Client: A methionine sits midway along a helix in my target, an XRE family transcriptional regulator from Bacteroidota, and my nanobody is modelled against it.

Target: MESPSHLRHIGAMVKQAREYRGLSQEKLAENAALRRATIVDIELGKTNFEINTLVRIASALNFYLDVNLTPAD

Starting nanobody: QVQLQESGGGSVQAGGSLKLSCAASGRLIDDTMIGWFRQAPGQDREFVATIVGSWLSSYADSVKGRFTISRDNAKNTGYLQMNSLKPEDTAVYYCAAVDIDDLGFRGGFKYWGQGTQVTVSS

Co-folded model of the target and the binder:
Amino acid sequence: MESPSHLRHIGAMVKQAREYRGLSQEKLAENAALRRATIVDIELGKTNFEINTLVRIASALNFYLDVNLTPAD
Amino acid sequence: QVQLQESGGGSVQAGGSLKLSCAASGRLIDDTMIGWFRQAPGQDREFVATIVGSWLSSYADSVKGRFTISRDNAKNTGYLQMNSLKPEDTAVYYCAAVDIDDLGFRGGFKYWGQGTQVTVSS
Repeated sequence: MESPSHLRHIGAMVKQAREYRGLSQEKLAENAALRRATIVDIELGKTNFEINTLVRIASALNFYLDVNLTPAD
Repeated sequence: QVQLQESGGGSVQAGGSLKLSCAASGRLIDDTMIGWFRQAPGQDREFVATIVGSWLSSYADSVKGRFTISRDNAKNTGYLQMNSLKPEDTAVYYCAAVDIDDLGFRGGFKYWGQGTQVTVSS
């Protein structure tokens, strides 16, 4: 089953930010106090996760997490 | 296979605004990640902003609150609205793009524009 597009998009942004910082998945996981497998699954868009997990990842990457709601109409 | 062309650069006084455009020759879809980077003389290229889909964006700390990335897939165009410009924003601005499925290969942007100069005078 194909992953939901929002998970794939979030995963791609995490991957891009990690590689911009020059970090391996293992090093990012270490810095965020997460398992490497968690980083791998997030980047592949394979897993739903708590928002606090994404906050910890962004913090470990020294990126800001911005959440915006835009009217669809 | 995508060619990118920036436009909208120029000279402006501090506090001013500019809007950059990034026209793509190929189709932009929601799975296309668009980025803006900038490079001042003698410095490394620096991240400015990214957007994937129409809904998820990220920004460098130095531009947060002043710059807004957006896109219009129907027009095959990305945008960077730059407000409250400072002399430190002076640089060549590059747009870049990659299909998120290609990120797994090298994790970088695949297609790059030629750049547009932005000059902010005090």

Consultant: That is Met13, numbering each chain sequentially rather than by an antibody scheme. Every structure and outcome here is a computed prediction, untested by experiment. The site pairs the target's helical Arg8 to Tyr20 with its Tyr64 to Asn68 strand. Binder Asp31 forms a salt bridge with Arg8, CDR2 covers His9 and Met13, CDR3 lies along the helix, and framework phenylalanines meet Tyr20.

Client: What does S58D+F109E do?

Consultant: It brings a large predicted loss, with no reliable placement. Binder Ser58 grazes target Met13 and Phe63, and binder Phe109 rests on Gln16. Carboxylates may be costly to bury there.

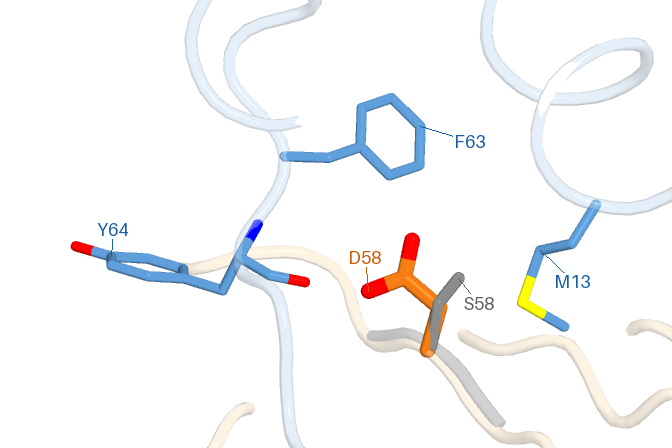
S58D, overlaid on the earlier pose, near target Met13, Phe63 and Tyr64, with the old side chain gray, the new orange and the target blue. Each close-up shows one of several predicted models, with close polar atoms joined by dashes; the description keeps to bonds found in a majority of the models.

Client: And D31S+T50R+S57L?

Consultant: This mutant is predicted to bind far worse, and its pose is uncertain. Serine cannot keep Asp31's salt bridge to target Arg8, and arginine puts charge near target Met13. Either could matter.

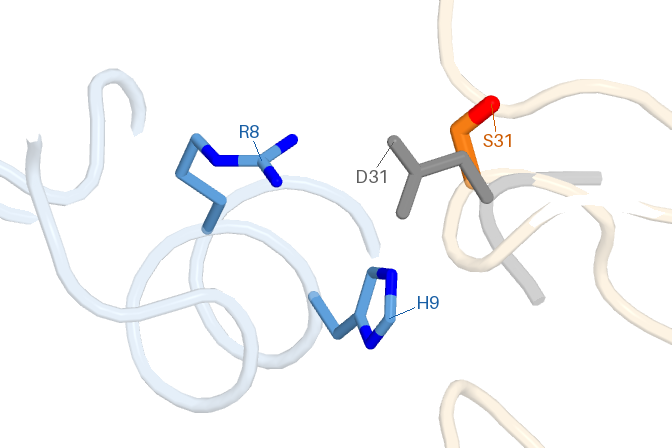
D31S with target Arg8 and His9.

Client: How about I51V+L56D+L103F?

Consultant: It comes out far behind in the prediction, without a dependable pose. Binder Leu56 covers target His9, Ile10 and Met13, a largely greasy patch that probably suits aspartate poorly, though the other mutations may contribute.

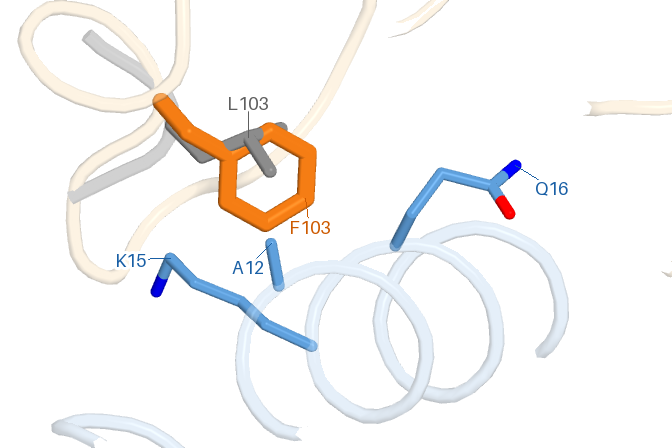
L103F, overlaid on the earlier pose, with target Ala12, Lys15 and Gln16.

Client: What about I29T+S54G?

Consultant: That is a predicted gain, and it becomes the best design so far. Neither position steadily contacts the target, before or after. However, binder Asp30 gains a backbone hydrogen bond to target His9, and binder Asp101 a salt bridge to Arg8, so the loops may settle differently.

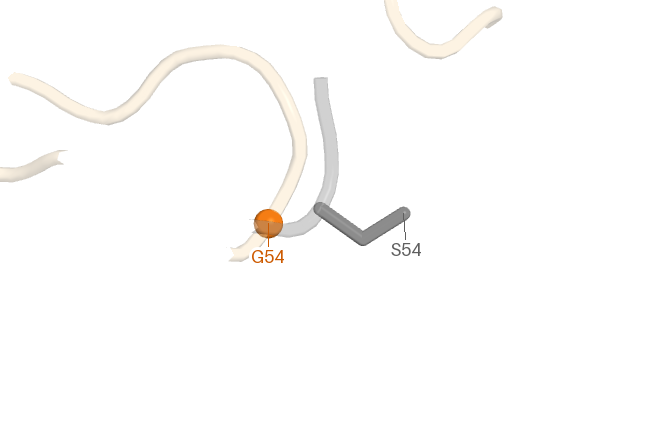
S54G, with no target residue close enough to draw.

Client: Now T50Y+S57Y+R106K on top of that?

Consultant: The calculation strongly disfavors it and finds no convincing placement. Binder Thr50 sits by target Met13 and Gln16, while Ser57 pairs backbones with target Asp66. The aromatic rings may crowd that space.

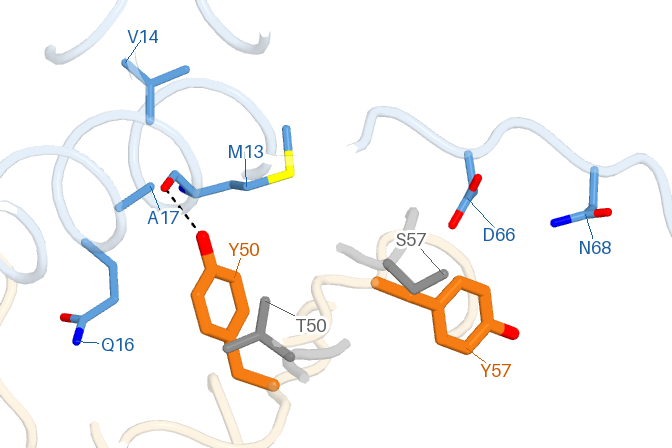
T50Y and S57Y near target Met13, Gln16 and Asp66.

Client: And S58L+F105E?

Consultant: This mutant is predicted to bind better, so both mutations carry forward. Where serine only skims the target, Leu58 nestles against Met13, Phe63 and Leu65, plausibly filling a hydrophobic hollow. Binder position 105 stays at the fringe of target Lys15 and Glu19. Their separate contributions are unknown.

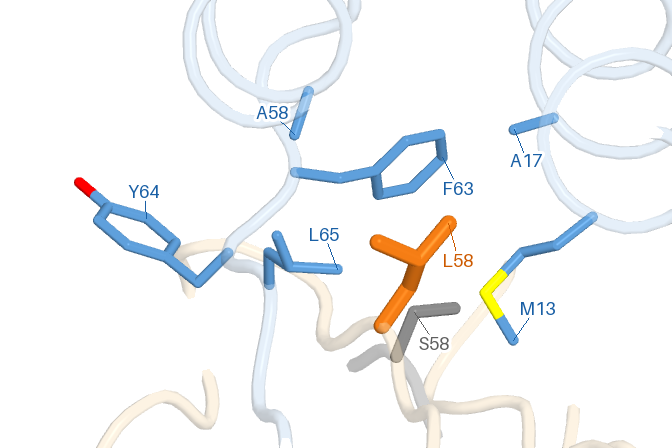
S58L among target Met13, Phe63 and Leu65.

Client: What happens with W55V+E105W+G107N?

Consultant: It is predicted to be deleterious. Valine keeps the backbone pairing with target Asn68 but loses tryptophan's contacts with His6, Ile10 and Val67 and its hydrogen bond to His9, a likely cost. Binder Trp105 finds no steady partner, and position 107 switches its backbone bond from target Glu19 to Gln16.

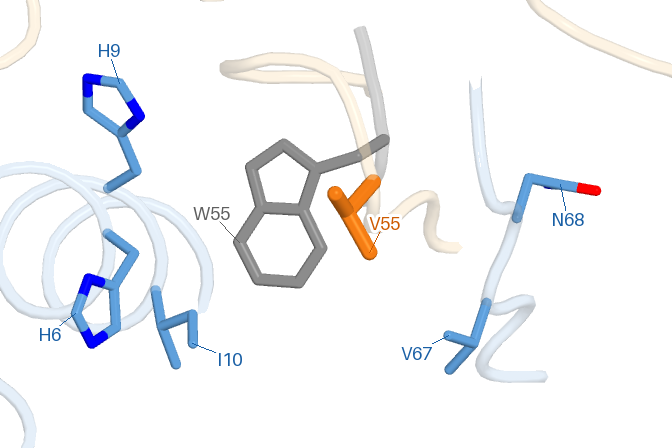
W55V with target His6, His9, Ile10, Val67 and Asn68.

Client: I100R+R106S?

Consultant: The predicted loss is large. Binder Ile100 lies against target Arg8, His9 and Ala12; arginine there puts a positive charge beside Arg8, probably causing repulsion. Binder position 106 also loses its backbone hydrogen bond to target Glu19.

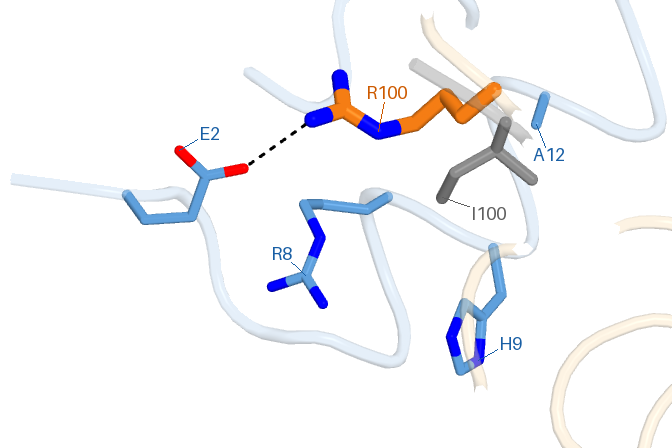
I100R near target Arg8, His9 and Ala12.

Client: How does T50L+L103I+G104S fare?

Consultant: It comes out ahead in the prediction and is now the best design so far. Binder position 103 moves from target Ala12 to Lys15 and Gln16, and Gly108 gains a backbone bond to Gln16. Yet binder positions 104 and 107 lose their backbone bonds, and Leu50 remains peripheral, so the contacts don't clearly explain the gain.

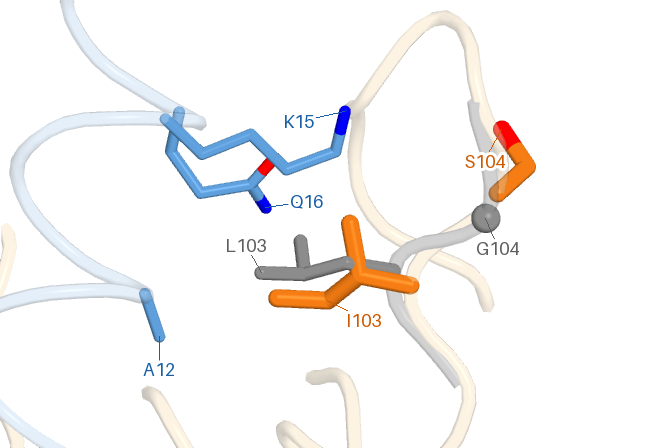
L103I and G104S with target Ala12, Lys15 and Gln16.

Client: Then D30S+L58S+Y59V?

Consultant: That is predicted to bind much worse. Binder Ser30 keeps the backbone bond to target His9. Ser58 gives up target Phe63 and Leu65 despite a new hydrogen bond to Tyr64's backbone, and Val59 loses tyrosine's strand pairing and its contact with Asp66. A loosened hold on the strand seems likely.

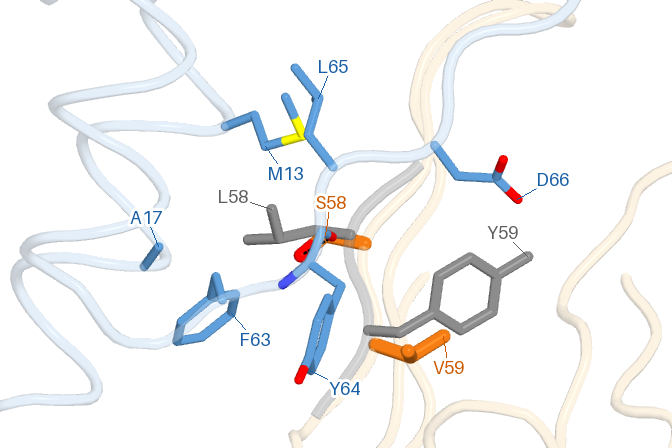
L58S and Y59V near target Met13, Phe63, Tyr64, Leu65 and Asp66.

Client: What about L56M+V98I+S104R?

Consultant: The calculation disfavors it. Binder Met56 reaches further, to target Leu54 and Leu65, Arg104 bonds to target Leu44's backbone, and Ile98 stays marginal. But binder Trp55 loses its hydrogen bond to His9 and Leu58 leaves Phe63, suggesting that the added reach disturbs neighbors.

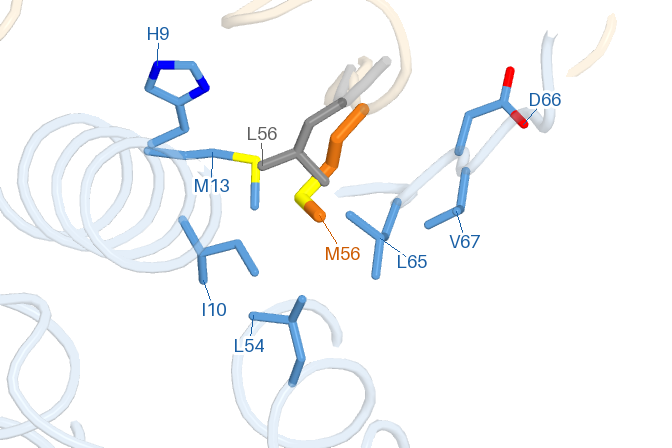
L56M with target Ile10, Met13, Leu54 and Leu65.

Client: And L58A+G107P?

Consultant: This one falls behind in the prediction. Binder Pro107 gains contact with target Glu19, but alanine is too short to match Leu58's reach to Met13, Phe63 and Leu65, probably leaving the hollow underfilled.

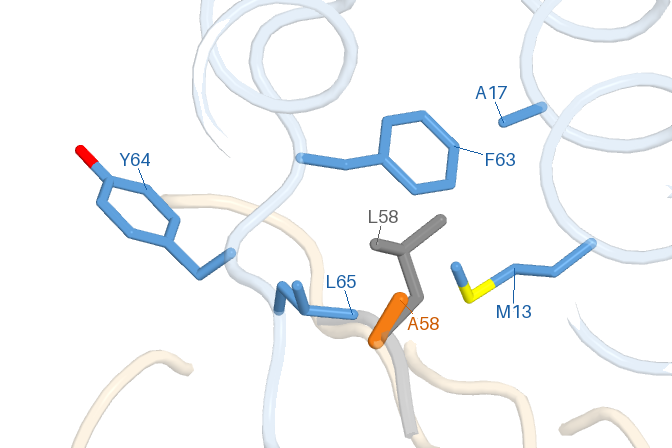
L58A near target Met13, Phe63 and Leu65.

Client: D31L+I103N?

Consultant: It gives a predicted loss. Binder Leu31 forfeits the salt bridge to target Arg8 and the hydrogen bond to His9, while Asn103 lets go of Lys15 and Gln16. Either change could be responsible.

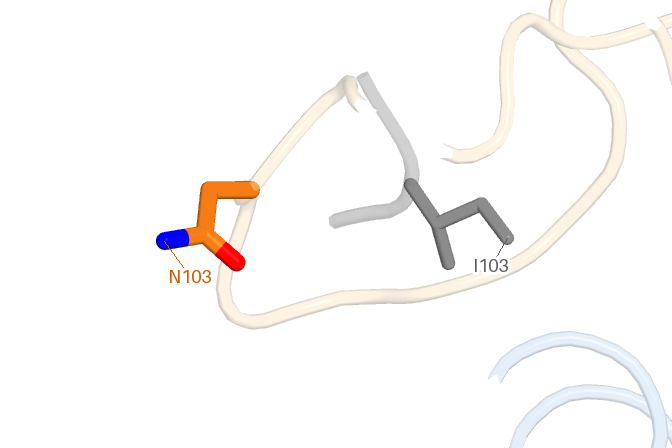
I103N, with the old binder overlaid on the new pose and no target residue near enough to draw.

Client: What does L56I+I103S do?

Consultant: It is predicted to bind worse. Binder Ile56 adds contacts with target Leu65 and Val67, but Trp55's hydrogen bond to His9 disappears. Ser103, like asparagine, fails to hold target Lys15 and Gln16, whose carbon stems may prefer a nonpolar partner.

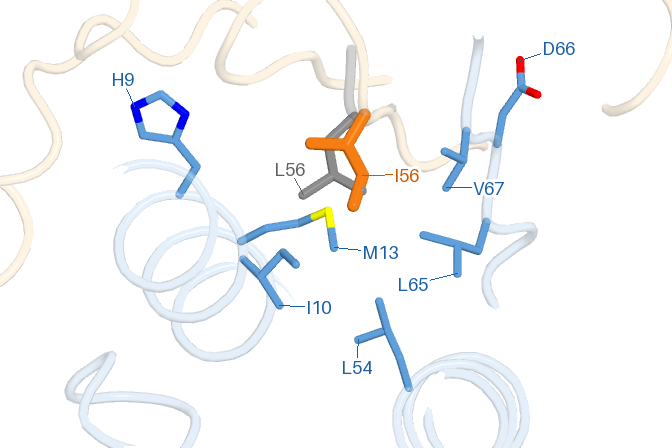
L56I with target Ile10, Met13, Leu65 and Val67.

Client: How about S57Y+Y59W+D101Q?

Consultant: The mutant is disfavored by the calculation, and the pose shifts. Binder positions 57 and 59 lose their backbone pairing with target Asp66 and Tyr64, and framework Phe37 loses target Tyr20. Gln101 makes only glancing contacts. The larger rings may not fit beside the strand.

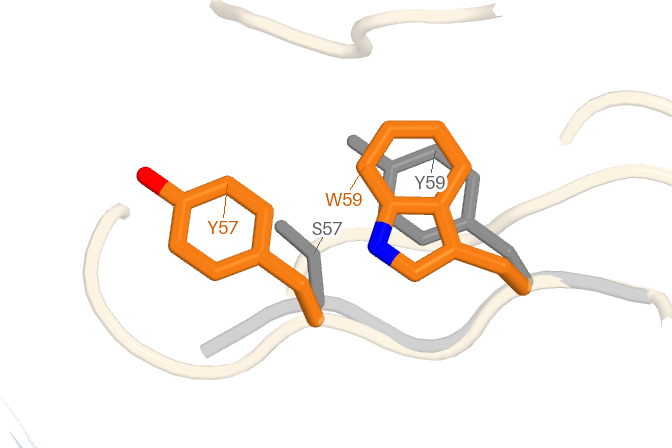
Y59W and S57Y, with the old binder overlaid on the new pose and no target residue near enough to draw.

Client: And G54L+L56M+G107K?

Consultant: It is predicted to be strongly deleterious. Binder Leu54 gains a backbone bond to target Thr70, Met56 again reaches deeper, and Lys107 meets target Glu19. Against that, binder Trp55 and Glu105 lose hydrogen bonds to His9 and Lys15. Replacing glycines may strain the loops, which contacts alone cannot establish.

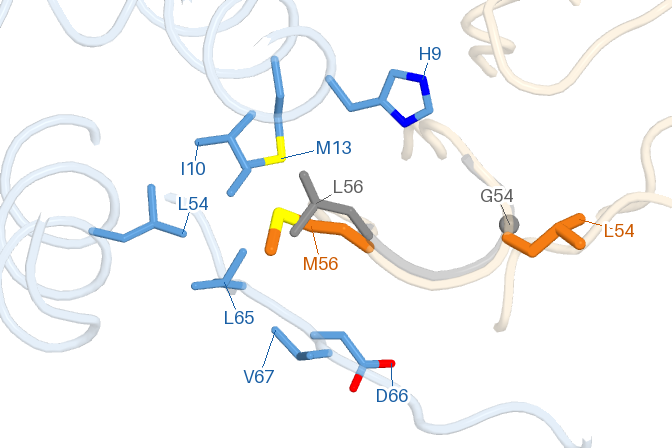
L56M and G54L near target Ile10, Met13, Leu54 and Leu65.

Client: D31E+L56R?

Consultant: That lands far behind in the prediction. Binder Glu31 keeps the salt bridge to target Arg8 but not the bond to His9. Arg56 loses target Ile10, and the pose shifts, pulling the framework off Tyr20 and Phe63. As with aspartate, charge at 56 looks poorly tolerated.

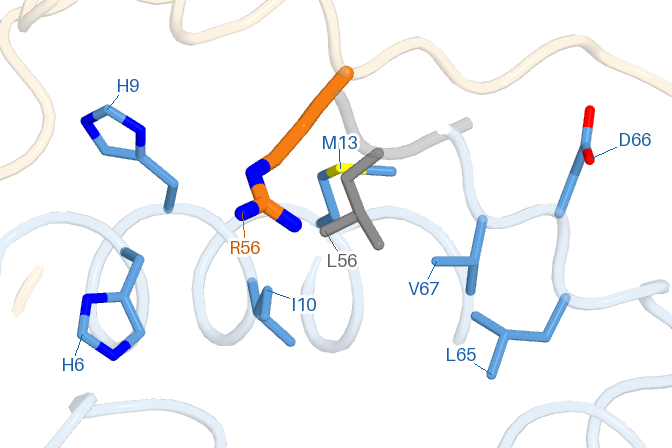
L56R near target His9, Ile10 and Met13.

Client: What about G53I+Y59F?

Consultant: It shows a predicted loss. Binder Phe59 preserves tyrosine's contacts with target Tyr64 and Asp66. Ile53 now presses on target His9, while binder Trp55 loses His6, Ile10 and its His9 bond. Isoleucine may displace the tryptophan, though that mutation is not isolated.

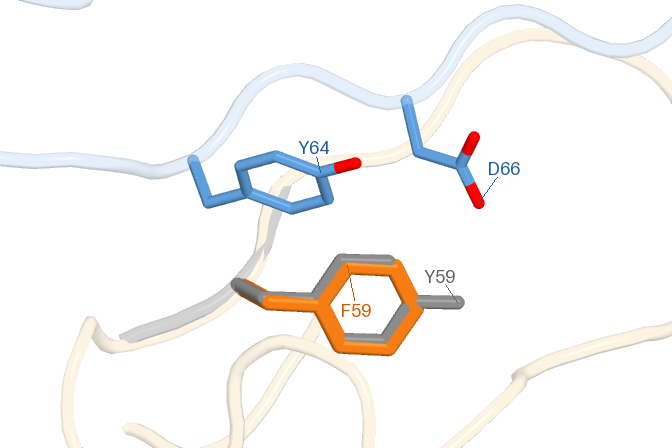
Y59F with target Tyr64 and Asp66.

Client: Which design is best overall?

Consultant: The one carrying I29T+T50L+S54G+S58L+L103I+G104S+F105E. It is predicted to bind far better than the start, with a confidently modelled interface.

Final nanobody: QVQLQESGGGSVQAGGSLKLSCAASGRLTDDTMIGWFRQAPGQDREFVALIVGGWLSLYADSVKGRFTISRDNAKNTGYLQMNSLKPEDTAVYYCAAVDIDDISERGGFKYWGQGTQVTVSS

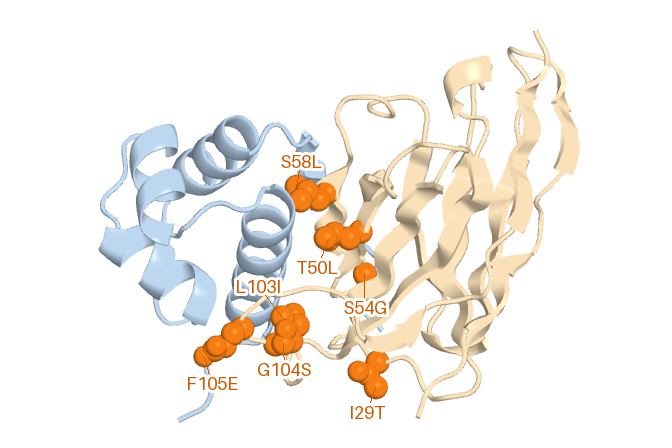
The final complex, target pale blue and binder pale orange, with side chains that differ from the start as orange spheres.

Client: So what does this target want from a binder?

Consultant: Mutations come in groups, so individual preferences are inferences. The predictions favor hydrophobic cover between helix and strand: binder Leu56 on target Ile10 and Met13, Leu58 on Met13, Phe63 and Leu65, and Trp55 spanning His6 to Val67 while bonding to His9. They favor backbone pairing from binder positions 55, 57 and 59 to target Asn68, Asp66 and Tyr64, with serine at 57 and tyrosine at 59.

Along the helix, the favored design has binder Asp31 for target Arg8 and His9, nonpolar Ile100 and Ile103 against Arg8, Ala12, Lys15 and Gln16, and framework Phe37 and Phe47 on Tyr20. The predictions argue against charge at binder 56 or 58, positive charge beside target Arg8, small residues at 58, polar ones at 103, bulk at 57, and extra contacts that cost Trp55 its hold.